Nanobody design against tRNA-specific adenosine deaminase

This site on tRNA-specific adenosine deaminase posed a problem of mixed chemistry. Its mostly helical surface placed leucines and phenylalanines among glutamates, glutamines, lysines and arginines, so a binder had to cover nonpolar patches without burying charged groups unpaired. All structures and binding effects described here were computed, and none was measured in a laboratory.

Target sequence: MSIQQSNSDQKNIDSFYMLRCLELAQKAFQQQEVPVGAIVVDHSNNSIIAEAYNLRETHNNATAHAELIAISNACQNLARWRLTGCTLYVTLEPCFMCAGAIILARLPRVVFATFDPKAGAVGSLTNLLSDSRLNHTCEVTTGIFAEESSLLLKSFFKLRRNK

Starting nanobody (VHH): QVQLVESGGGLVQAGGSLRLSCAASGFTISNSNTYWYRQAPGKEREWVAAIFWIIGLIRYADSVKGRFTISRDNAKNTVYLQMNSLKPEDTAVYYCNVPDFASPDYIPHYWGQGTQVTVSA

Co-folded model of the target and the binder:
Amino acid sequence: MSIQQSNSDQKNIDSFYMLRCLELAQKAFQQQEVPVGAIVVDHSNNSIIAEAYNLRETHNNATAHAELIAISNACQNLARWRLTGCTLYVTLEPCFMCAGAIILARLPRVVFATFDPKAGAVGSLTNLLSDSRLNHTCEVTTGIFAEESSLLLKSFFKLRRNK
Amino acid sequence: QVQLVESGGGLVQAGGSLRLSCAASGFTISNSNTYWYRQAPGKEREWVAAIFWIIGLIRYADSVKGRFTISRDNAKNTVYLQMNSLKPEDTAVYYCNVPDFASPDYIPHYWGQGTQVTVSA
């Protein structure tokens, strides 16, 4: 399954949820974390069932990525490991670890704002979510609030460089 | 107590202009994102415009880009939506909305009561 842009009706829905992810990314920024935010939406009732932002520094945990925390919490909140009928929204292209978590959780759809050329596994370094050797297919949409997400990340790393 | 009060709505002919205001009290808008949303009868609430605080960007939904302008006056603690070249499909209740980033656990949103905008053909 190839990466694609939202159509106009879906773009409105995705913009609503991606704006929430950007707010979570801004929260991470304020806490001196790499500014990535993620949510899981359950389409059966159109509700956000998990929200997270990057907590790697705060938790001293290399795997405390926004996506992984959101997926883990969504599974716990639904009391199941399959996230069928759900969409993951995240401000940055998932890395290899988080792409693996998406596959394992059977997420049918992922929306991300901006690419990660250095570490992204959903279009940059590779695309694990469209690898035909895997037994899970995931629809991927990108581009909504891409510039906003990118600038927030650039602003974060600019501050660290000037230290 | 946080309060957001919208004003400036009304009836206008297609092609006309309106300026909406959202006055904030109990909260300082200069240190937060500021949004406008709208909701037409029988439709879901949709995002219209945003000021993003940290990155300093202003953004618009595609349906209003080039016609609407969001701005704010920090001295008056007020956010505005200038709406030009109005179309019948812009008819909706318009809401201002401000997230509160102070809570460590969640981000609550404050909403105004809404102001009706009606655009006649």

Residues are numbered sequentially along each chain, not by an antibody scheme, and all mutations were in the binder. Each variant was built on the running best, initially the starting nanobody, and compared with it.

Y35F in CDR1 made predicted affinity much lower. The tyrosine had rested against target L19 and E23 and hydrogen-bonded to E23, whereas the variant could not be placed with confidence. Phenylalanine lacks only the hydroxyl, which suggested that the glutamate needed this polar partner.

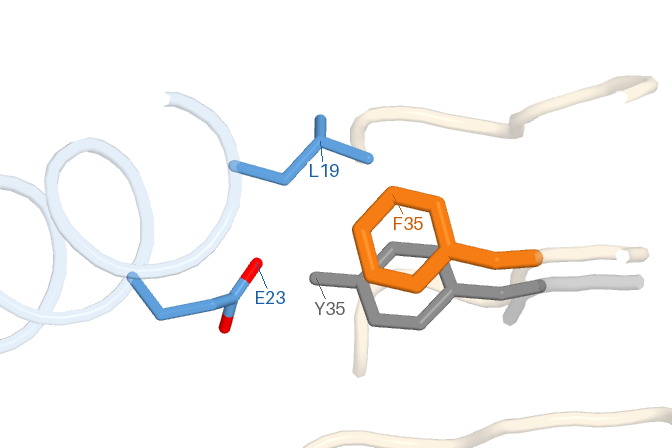
Y35F beside target L19 and E23, with the old side chain gray, the new one orange and target residues blue. Throughout, dashed lines are the polar contacts of just the one model drawn; some don't hold up in repeat predictions, and the text doesn't count them.

F52Q/L57R, both in CDR2, scored far below the running best and gave no reliable binding geometry. Binder F52 had covered target L19, L22, F145 and E148, and binder L57 had lain against E148 and L151. Glutamine was probably a poor substitute for a ring on that largely nonpolar patch, although the two mutations could not be separated.

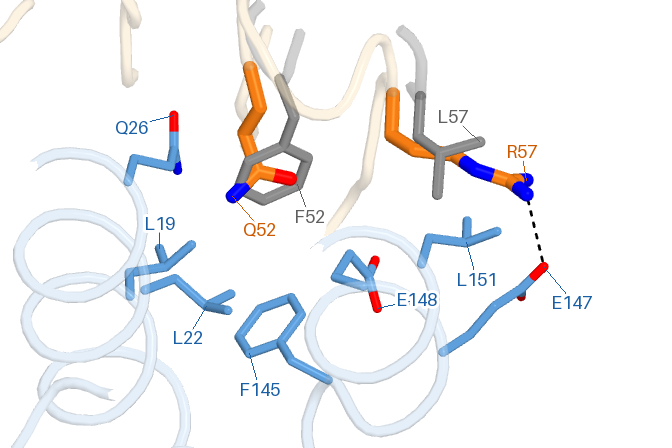
F52Q/L57R with target L19, L22, F145, E148 and L151.

With L57F/I107K, the modelled interface deteriorated sharply, again leaving the pose uncertain. In CDR3, I107 had contacted target E23 and L24 and made a backbone hydrogen bond to R20. A lysine there might have been repelled by R20, or the new CDR2 ring might have crowded target E148 and L151.

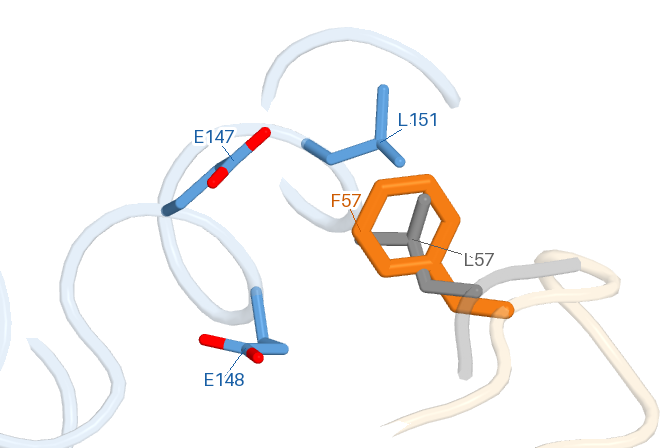
L57F near target E147, E148 and L151.

P104R in CDR3 left predicted affinity about the same. The proline had only grazed target K27, Q31 and Y53, and the arginine remained just as peripheral, although binder W53 gained contact with target Q30. The position appeared to have room for a long, charged side chain.

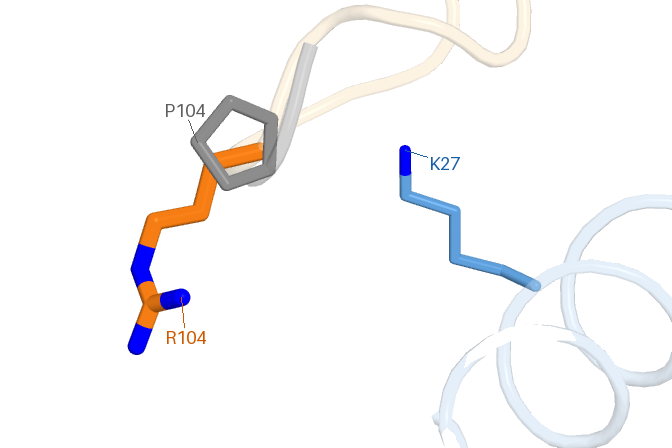
P104R next to target K27.

I55Y/H109N was computed to be strongly unfavorable. In CDR2, the tyrosine exchanged the isoleucine's packing on target E148, L151 and L152 for a hydrogen bond to S155. In CDR3, the asparagine kept the histidine's bond to target E23 but not the one to R20. Binder I54 also left target Q26 and F29 as binder W53 moved onto them, so the new contacts apparently did not repay those lost.

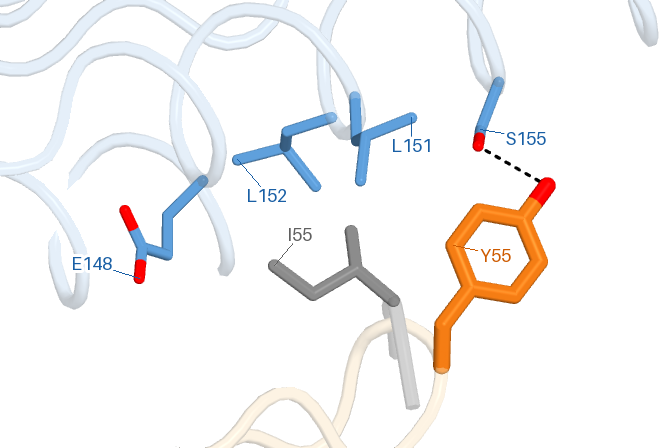
I55Y with target E148, L151, L152 and S155.

Predicted affinity was much lower for I54Y/I107M. The CDR2 tyrosine left target F29 and reached E148 and L151, hydrogen-bonding to the E148 backbone. Meanwhile binder I55 lost target E148 and L152, and binder F52 lost F145, as though the larger ring had displaced its neighbors. The methionine still contacted target E23 and L24 but lacked the backbone bond to R20, so either mutation could have contributed.

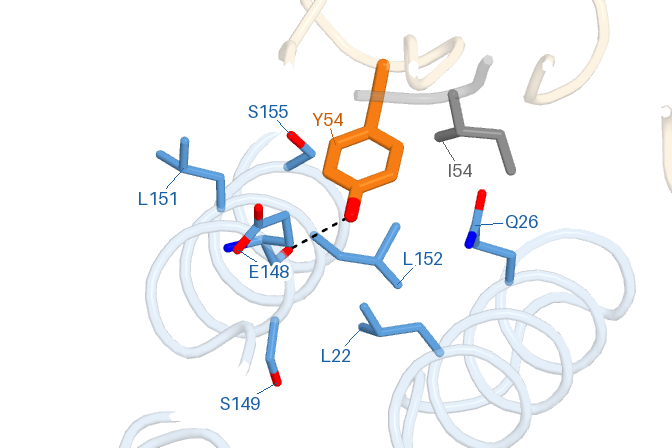
I54Y among target Q26, E148, L151 and L152.

F52R/A102D scored far below the running best, with no dependable model of the complex. The arginine put a charge where the ring had covered target L19, L22 and F145, a plausible penalty even with E148 nearby. The aspartate replaced a CDR3 alanine that had only skimmed target K27, and its share of the loss was unknown.

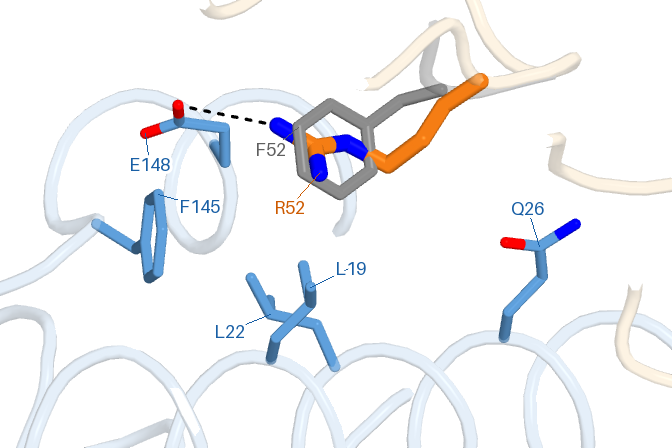
F52R facing target L19, L22, F145 and E148.

L57K made no appreciable difference to predicted affinity. The lysine kept the contact with target L151, presumably through its hydrocarbon stem, but lost that with E148 and formed no salt bridge. Leucine therefore seemed dispensable here.

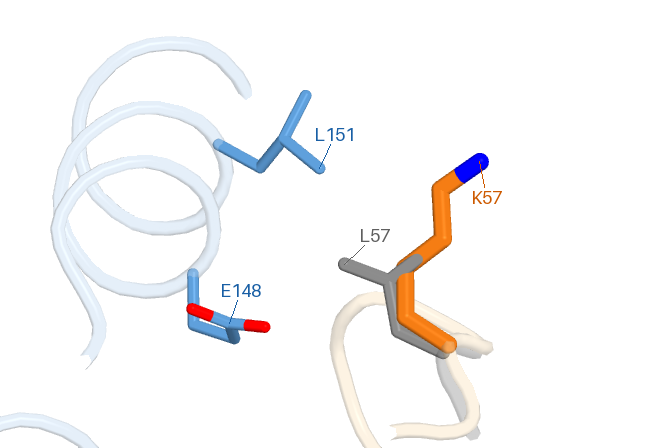
L57K beside target E148 and L151.

P104R/H109N was computed to be unfavorable. The arginine stayed at the margin, the asparagine lost the histidine's hydrogen bonds to target R20 and E23, and binder F101 lost its backbone bond to K27. Since P104R alone had been neutral, H109N was the likelier cause, perhaps because the shorter side chain could not span R20 and E23.

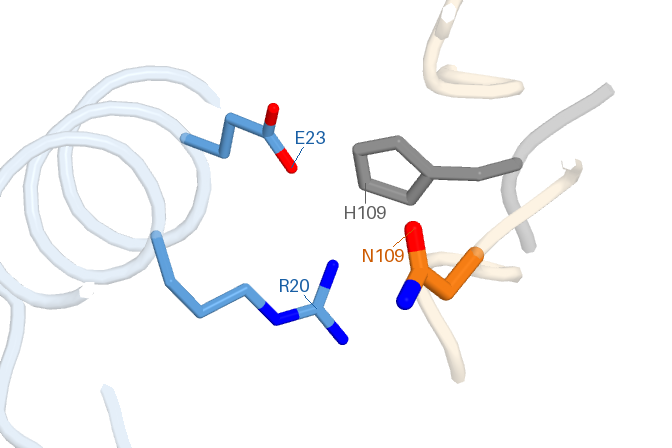
H109N with target R20 and E23.

The modelled interface deteriorated greatly with Y35F/F101L. Binder F35 still lay against target L19 and E23 but could not hydrogen-bond, and binder H109 also lost its bond to E23. The CDR3 leucine contacted only target Q30, giving up the ring's packing on E23 and Q26 and the backbone bond to K27. Y35F had been very costly alone, so the effect of F101L remained unclear.

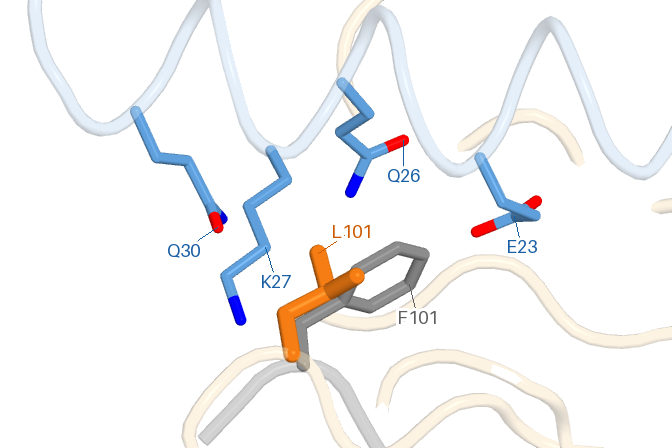
F101L near target E23, Q26, K27 and Q30.

N33I/I107D was computed to be highly unfavorable, and the binder shifted on the target. The CDR1 isoleucine replaced a hydrogen bond to target Q26 with packing on E23 and Q26. The aspartate lost the contacts of I107 and ended up near target E51, where like charges probably repelled. Binder Y37 also came off target F16, and binder F52 off F145 and E148.

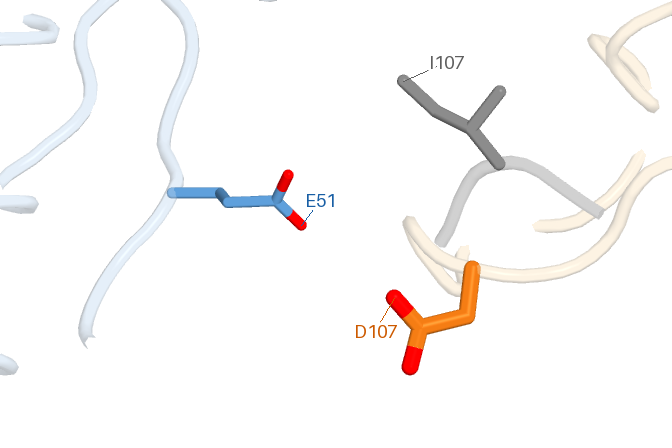
I107D and target E51, with the old binder superimposed on the new pose.

P99I/F101Q in CDR3 brought much lower predicted affinity and no trustworthy pose. Both original residues had lain against target E23, and F101 had also covered Q26. A branched isoleucine might have crowded that spot, while glutamine offered no flat face to lay over those side chains.

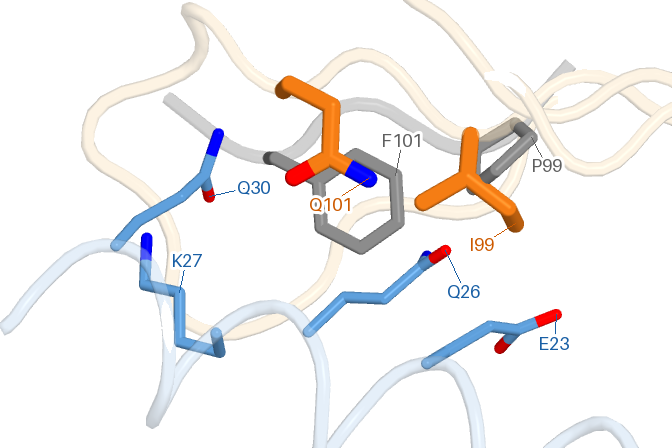
P99I/F101Q with target E23, Q26, K27 and Q30.

I55G/H109N scored below the running best. Without a side chain, glycine only brushed target L151, and the asparagine bonded to E23 but not R20. Binder I54 again left target Q26 and F29. Alongside the same H109N, glycine cost less than tyrosine had, suggesting that excess bulk at binder position 55 was more disruptive than a gap.

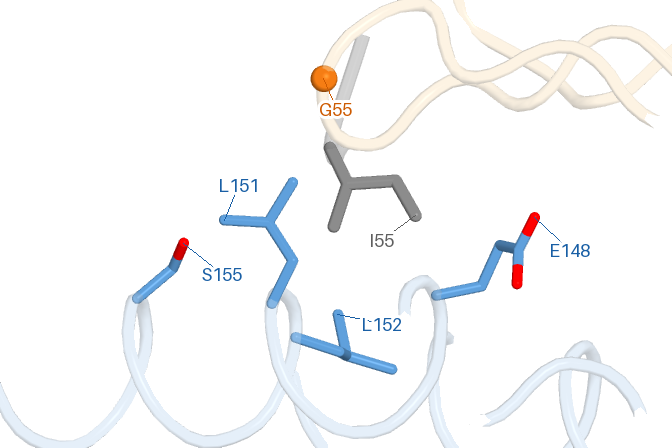
I55G beside target E148, L151, L152 and S155.

With P99A/P104R, the modelled interface improved, and this variant became the running best. The alanine kept the contact with target E23, and the arginine now made a backbone hydrogen bond to Q31. Binder F101 moved its backbone bond from target K27 to Q30 and binder W53 gained Q30, while CDR2 lost some contact with target E148 and L152. Because P104R alone had been neutral, the gain seemed to require P99A, possibly because removing both prolines let CDR3 settle differently.

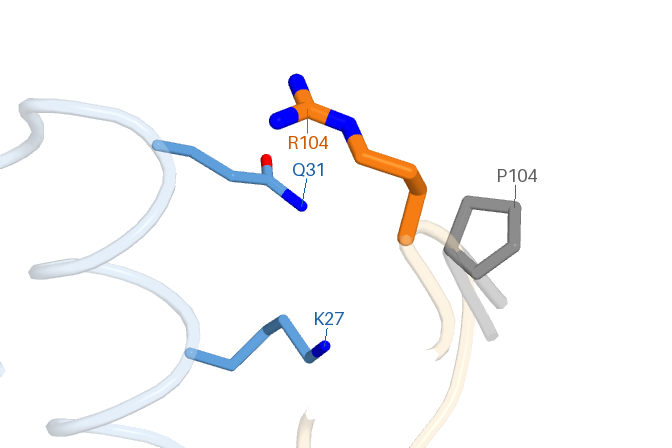
P104R with target K27 and Q31.

Y35F/R59W had lower predicted affinity than the new running best. The CDR2 tryptophan covered target L19, F145 and E148 but gave up the arginine's salt bridging to the acidic E147/E148 patch. Binder position 35 again lost its hydrogen bond to target E23, although binder N33 supplied one. With Y35F present, the value of the tryptophan itself could not be judged.

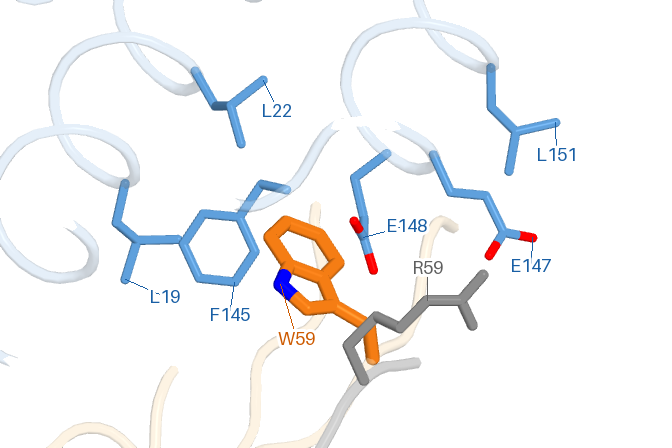
R59W near target L19, F145, E147 and E148.

L57T was computed to be favorable and was carried forward. The threonine made only slight contact with target E148 and L151, yet binder I54 regained L152, binder I55 regained E148, and binder R59 reached F145. The smaller side chain may have let the rest of CDR2 sit closer.

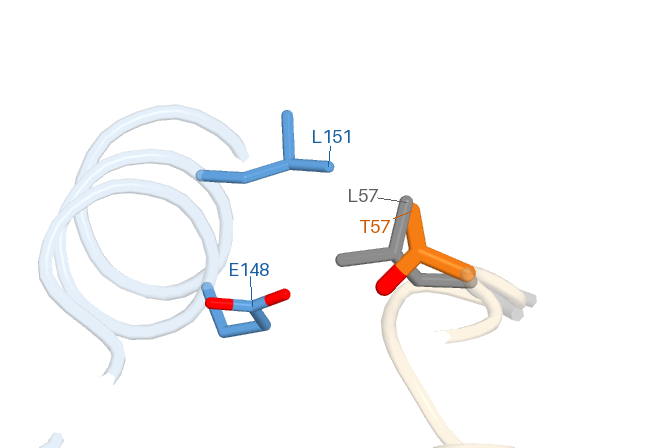
L57T beside target E148 and L151.

T34L/P108S scored above the running best and replaced it. Neither position, in CDR1 and CDR3 respectively, touched the target consistently before or after, but binder Y106 gained a backbone hydrogen bond to target K27. An indirect effect on loop shape was plausible, though the contacts did not show which mutation was responsible.

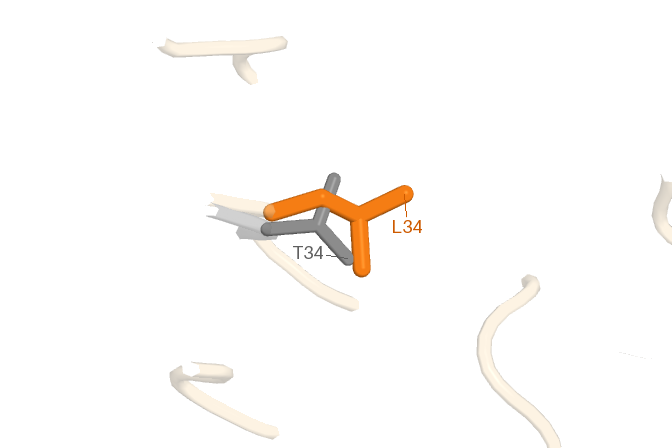
T34L, with no target residue close enough to be drawn.

R104N/I107N made predicted affinity much lower. Binder position 104 lost its backbone bond to target Q31, and position 107 lost its packing on E23, L24 and K27. Binder Y106 also moved from target K27 toward R20 and L24. A small polar amide probably could not replace the isoleucine's nonpolar surface, though neither mutation was tried alone.

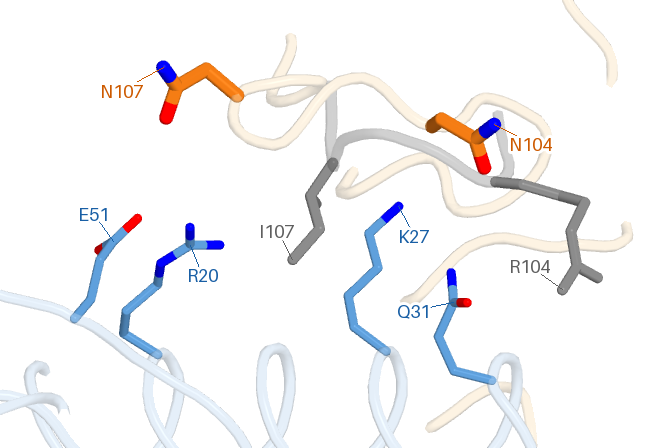
R104N/I107N with target R20, K27, Q31 and E51, the old binder superimposed on the new pose.

The best design overall carried T34L/L57T/P99A/P104R/P108S. Its predicted affinity was far higher than that of the starting nanobody, and its interface was modelled with confidence.

Final nanobody: QVQLVESGGGLVQAGGSLRLSCAASGFTISNSNLYWYRQAPGKEREWVAAIFWIIGTIRYADSVKGRFTISRDNAKNTVYLQMNSLKPEDTAVYYCNVADFASRDYISHYWGQGTQVTVSA

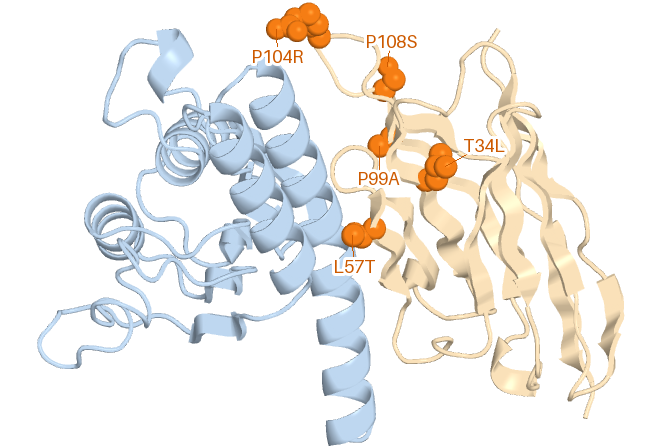
The final complex, with the target pale blue, the binder pale orange and side chains that differ from the start as orange spheres.

The predictions favored a binder that combined hydrogen bonds to target E23, from Y35 and H109, with close nonpolar packing. That packing came from aromatic W47 and F52 on target L19 and F145, branched I54 and I55 along F29, L151 and L152, and F101 and I107 over E23, L24 and Q26. Binder R59 and D62 supplied opposite charges for target E148 and K11, while the CDR3 backbone bonded to K27, Q30 and Q31. Around these contacts, the models preferred a small threonine at binder position 57 and variants with fewer CDR3 prolines.

The clearest change to avoid was removing the hydroxyl of binder Y35. The predictions also disfavored H109N, polar or charged residues at binder positions 52 and 107, and tyrosine at 54 or 55, although those changes were only seen in combination with other mutations.